# Side-chain preferences of a minibinder against a MerR family regulator

The starting design is a 94-residue helical minibinder set against a MerR family DNA-binding transcriptional regulator from Micrococcales.

Target sequence, possibly one domain of the protein: MAGLGGGFSAGEHDGGTAAGADGGAARWAGGRNELGLYAISVAAELVGTGQQNLRLYERKGLLTPERTDGGTRRYSEANLVTLRRIGVLLDEGLNLAGVKLVLELEAANRGLAEDNRGLTEDNRELRADNRGLRKDLKRARGSSQPD

Starting binder sequence: SEAEEFVDLLINEYQNPDGTPLPELAAALKDDEQDFTKQELEDLIEATKDGLEGDSPEDEAKKIIYEVLQEELEYVENNPELLEEREAEEEEAQ

All structures and outcomes described here are computed, and none is measured.

The binder's first helix rests F6 on target Q52, N53 and L56, and L9 on target L56, Y57, L90 and L96, while binder E13 and Y14 engage target K60. Further along, binder D31, D35 and E40 form salt bridges with target R59, R73 and R55, respectively. Near the binder's C terminus, E89 and E92 pair with target R73 and R74. This design is the first lead, and each trial edits the current lead and is compared with it.

Trial 1. L9W with Q34E ranks far worse, and both edits are dropped. Binder L9 occupies a hydrophobic patch that may be too tight for tryptophan, while loop residue Q34 has a backbone hydrogen bond to target R55. The variant cannot be placed reliably on the target, so crowding remains a conjecture.

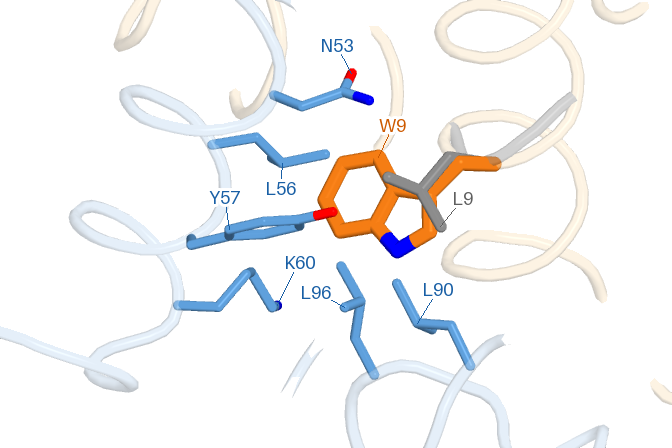
L9W, laid onto the earlier pose near target L56, Y57, L90 and L96, with the old side chain gray, the new one orange and target residues blue. In every panel, a dashed line is a polar contact in that particular model; the text follows the consensus of the predictions, so the two can differ.

Trial 2. D32V with D35E ranks better and becomes the current lead. In the binder's second helix, D32 has no stable partner, whereas valine lies against target L56 and R59. Loop residue E35 keeps the salt bridge to target R73, adds one to R59 and touches R55. Both the nonpolar cover and the longer acid could help, but their shares cannot be separated.

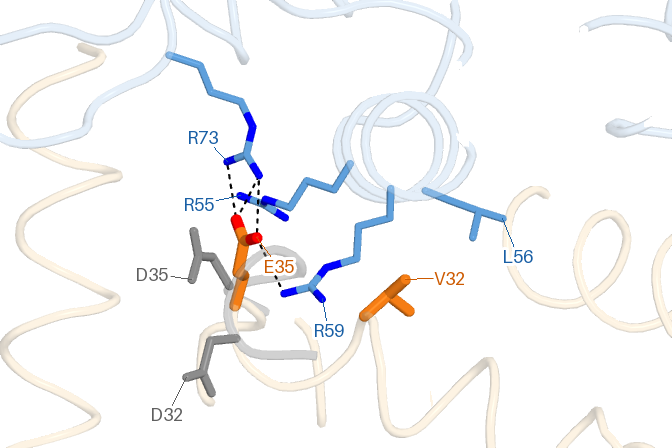
D35E and D32V with target R55, L56, R59 and R73.

Trial 3. E13R and E35D bring a large predicted loss, leaving the lead unchanged. Binder E13, in the first helix, hydrogen-bonds to the backbone of target L96. Arginine would probably forfeit that bond and put positive charge near target K60, while the shorter acid at binder position 35 may miss target R59. No dependable pose is available to check either idea.

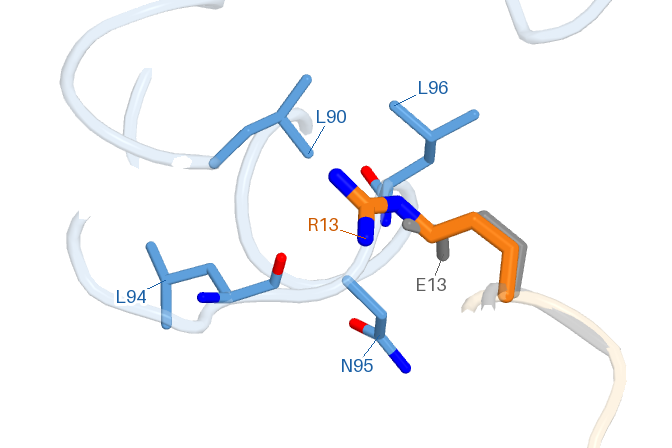
E13R, laid onto the earlier pose near target L90, L94, N95 and L96.

Trial 4. The pair E13D and E92A is predicted to stabilize the complex and is carried forward. Binder D13 hydrogen-bonds to the backbone of target A97 as well as L96, and forms a salt bridge with K60. In the binder's tail, A92 gives up glutamate's contacts with target T72. The shorter acid's fit at position 13 plausibly outweighs that sacrifice.

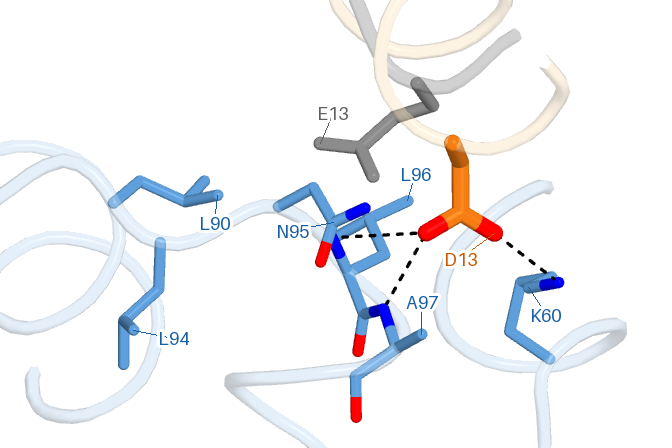
E13D with target K60, N95, L96 and A97.

Trial 5. E90A with A92E gives a predicted gain, and the lead takes both. In the binder's fifth helix, E90 only grazes target Q51, whereas A90 makes a backbone hydrogen bond to it. The restored E92 now meets target A39, with a backbone hydrogen bond to S41 and a salt bridge to R74. Removing a nearby acid may let the tail settle differently.

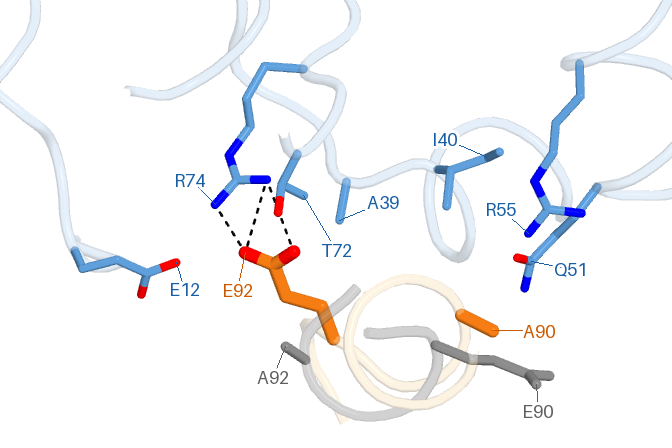
A92E and E90A with target A39, Q51, T72 and R74.

Trial 6. D31Y with F36L ranks worse and is set aside. Binder Y31 still lies against target R59 but cannot reproduce aspartate's salt bridge. In the following loop, F36 rests on target Q52, which leucine hardly reaches. Either weakened contact could account for the result.

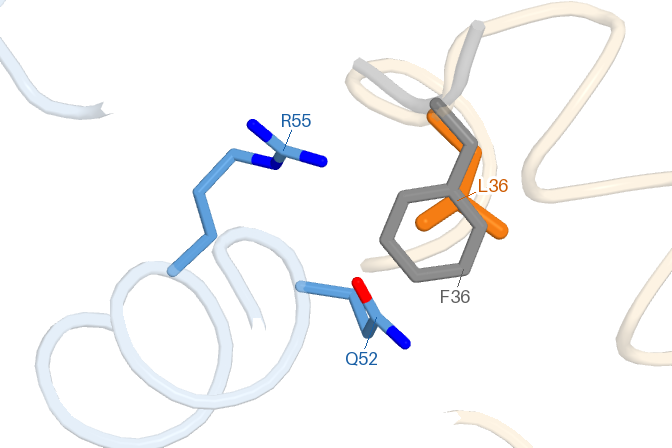
F36L with target Q52 and R55.

Trial 7. L9I and Y14D together rank better and enter the current lead. Binder I9 retains target L90 and L96 but loses Y57. At binder loop position 14, a hydrogen bond to target K60 becomes a salt bridge. A second acid beside this lysine is an attractive explanation, although neither edit is tested alone.

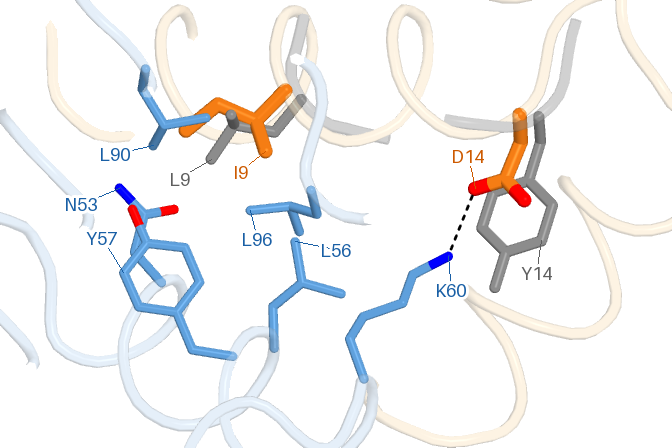
L9I and Y14D with target Y57, K60, L90 and L96.

Trial 8. Combining D14P and E35I is predicted to destabilize the complex greatly, so the lead stands. The edits remove the acids that pair with target K60, R59 and R73, and proline also constrains the loop backbone. The variant's placement is uncertain, but nonpolar residues appear poorly matched to this basic surface.

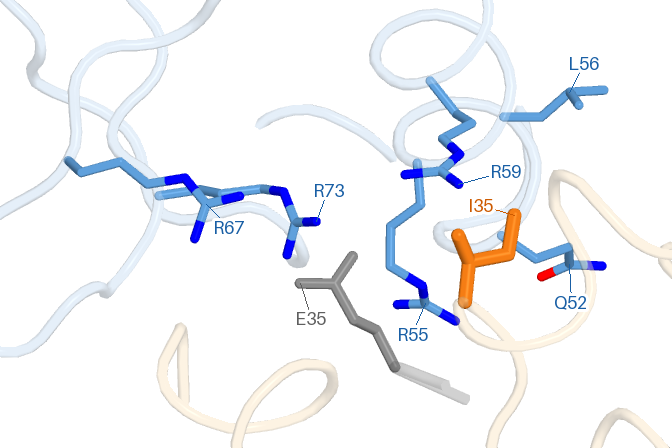
E35I with target R55, R59 and R73.

Trial 9. E40Q with E89Y yields a predicted loss and is not kept. In the binder's third helix, Q40 touches target Q52 in place of the salt bridge to R55. Binder E89 lies against target I40 and T72 and pairs with R55 and R73, whereas tyrosine merely brushes R55. Binder E92 also loses its contacts, suggesting that E89 helps position the tail.

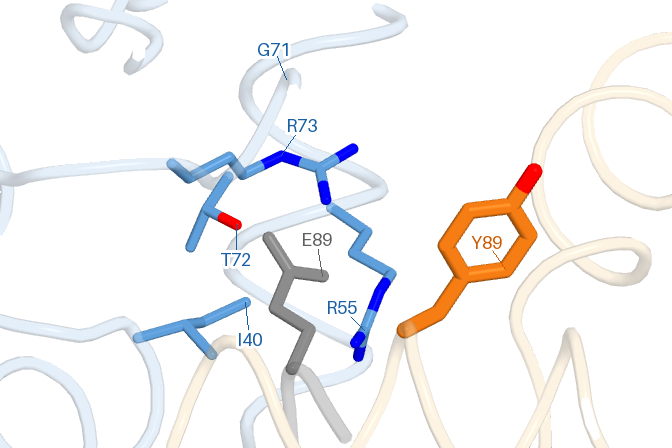
E89Y with target I40, R55, T72 and R73.

Trial 10. With E2L and F6E the design ranks far worse, and the lead is retained. In the lead's first helix, E2 touches target G50 and F6 covers target Q52, N53 and L56. Trading the ring for a charge beside a leucine is probably costly, though the variant yields no trustworthy pose.

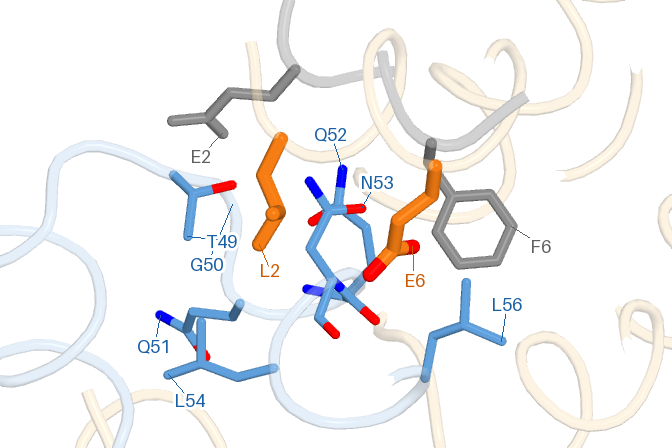
F6E and E2L, laid onto the earlier pose near target G50, Q52, N53 and L56.

Trial 11. F6Q and Q94S produce a large predicted loss and are discarded. The new contacts cannot be assigned with confidence. Because the binder's terminal Q94 only skims the target, suspicion falls on the removal of F6. Together with trial 10, this suggests that a polar side chain, charged or neutral, replaces the ring poorly.

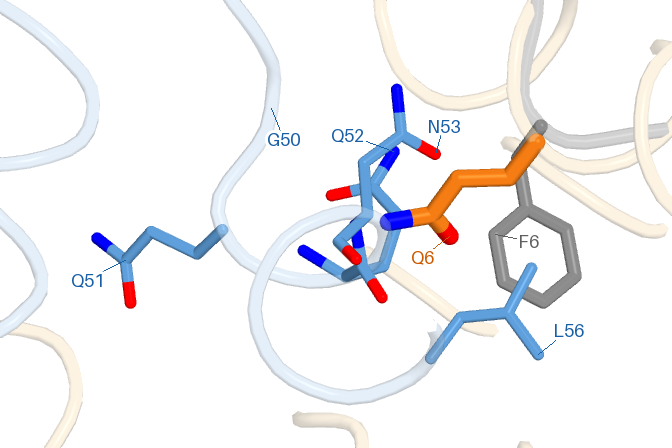
F6Q, laid onto the earlier pose near target Q52, N53 and L56.

Trial 12. D31R with A93L ranks far worse, and neither edit survives. Binder R31 loses the salt bridge to target R59 and finds no lasting partner, while L93 loses alanine's faint contact with target S41 and V42. The binder shifts, and its D14 parts from target K60. Repulsion between the two arginines may drive the movement.

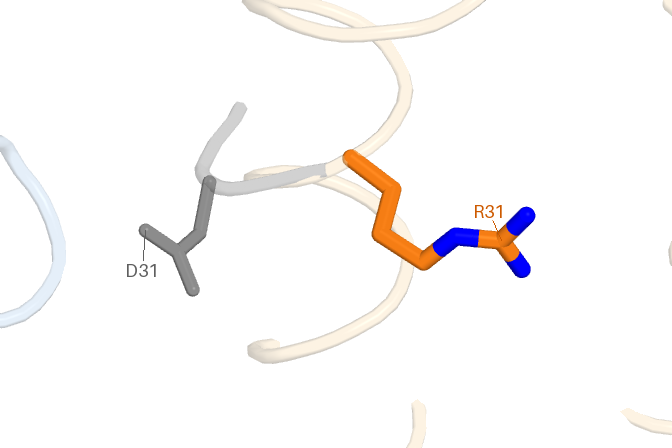
D31R, with the old binder laid onto the new pose and no target residue close enough to draw.

Trial 13. D13Y plus A90H is predicted to destabilize the complex severely and is rejected. Binder Y13 leans on target K60, L96 and A97 without aspartate's salt bridge or hydrogen bonds. Binder H90 hydrogen-bonds to target Q51, but the pose moves and binder E89 loses contact with target I40 and T72. Bulk seems a poor substitute for a well-placed carboxylate, although histidine may contribute to the loss.

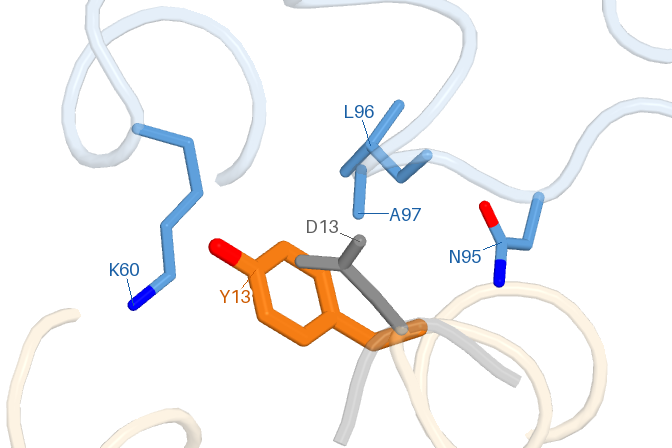
D13Y with target K60, N95, L96 and A97.

Trial 14. D50A and E89D rank worse, so the lead holds. Binder position 50 has no persistent target contact in either form. D89 keeps glutamate's charge but none of its contacts, and binder A90 loses its bond to target Q51. Reach therefore appears to matter at position 89.

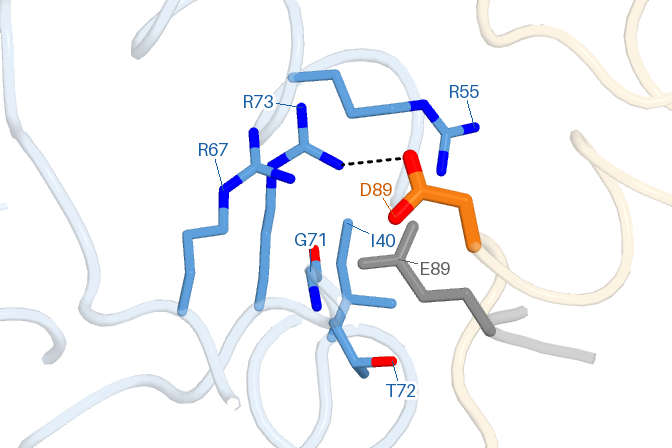
E89D with target I40, R55, T72 and R73.

Trial 15. N12H with E35D leaves the ranking essentially unchanged and is not adopted. In the binder's first helix, H12 turns a marginal contact into packing against target N95 and a hydrogen bond to the backbone of target G93. Binder D35 keeps target R73 and touches R55 but loses R59. These changes may offset each other, or each may matter little.

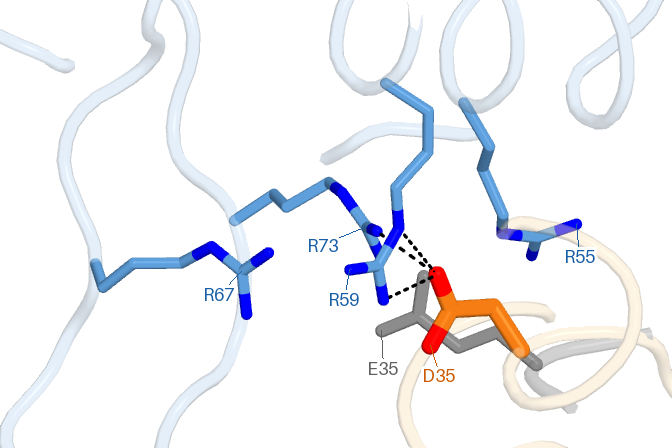
E35D with target R55, R59 and R73.

Trial 16. A93T and Q94Y rank about level with the current lead, which stays. Binder T93 remains peripheral, like alanine. Y94 engages more than glutamine does, resting on target R74 and forming a hydrogen bond between its backbone and that of target A39. The contacts do not explain why no gain follows.

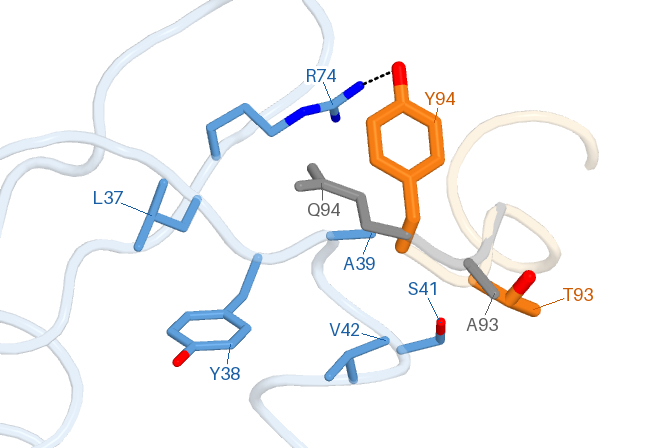
Q94Y and A93T with target A39, S41, V42 and R74.

Trial 17. E5G with E92Q results in a predicted loss, and the lead is unaltered. Glycine removes the binder's hydrogen bond to target N53 and may loosen the first helix. Binder Q92 preserves the contacts with target A39 and S41, but the salt bridge to R74 becomes a hydrogen bond. Either change could be responsible.

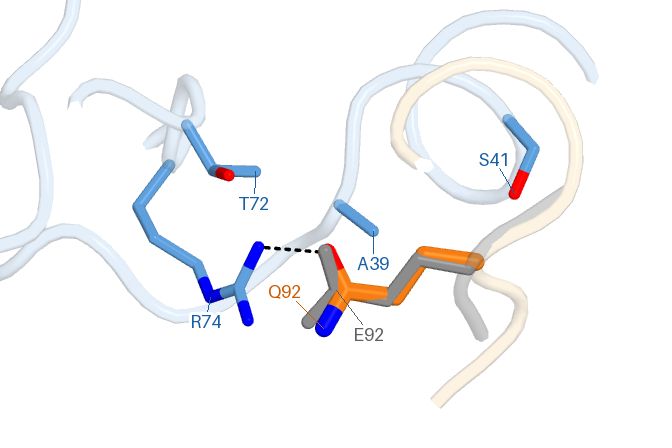
E92Q with target A39, S41 and R74.

Trial 18. D14L with F36R ranks far worse and is left behind. Binder L14 abandons target K60, and neighboring D13 loses its hydrogen bonds to the target backbone. Binder R36 keeps contact with target Q52 and adds a hydrogen bond, but binder E35 separates from target R73. Removing an acid while adding a base plausibly disturbs both charged sites.

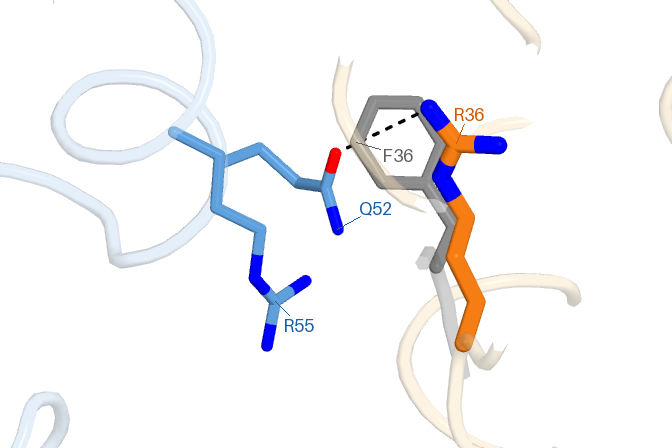
F36R with target Q52 and R55.

The best design overall is the lead from trial 7, which carries L9I, E13D, Y14D, D32V, D35E and E90A. It ranks far better than the start, and its interface is predicted with confidence.

Final binder sequence: SEAEEFVDILINDDQNPDGTPLPELAAALKDVEQEFTKQELEDLIEATKDGLEGDSPEDEAKKIIYEVLQEELEYVENNPELLEEREAEAEEAQ

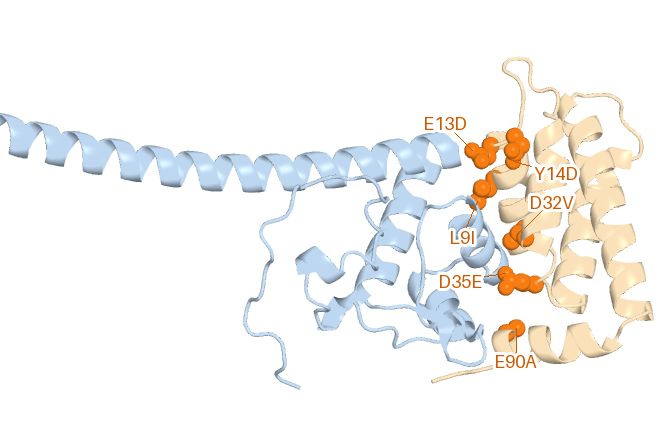
The final complex, with the target pale blue, the binder pale orange and side chains that differ from the start as orange spheres.

Because the edits come in pairs, preferences at single positions are inferences. The predictions favor a binder that covers the target's nonpolar surface and surrounds it with acids. The cover comes from phenylalanine at binder position 6 and valine at 32, both against target L56, and an aliphatic residue at 9 against target L90 and L96. The favored acids are aspartates at binder positions 13 and 14 for target K60, aspartate at 31 for target R59, either acid at 35 for target R73, and glutamates at 40, 89 and 92 for target R55, R73 and R74. Length appears to count, with a short acid preferred at 13 and a long one at 89. The predictions disfavor polar replacements at 6, bulky aromatics at 9 or 13, loss of the interface acids, and new arginines facing this already basic surface.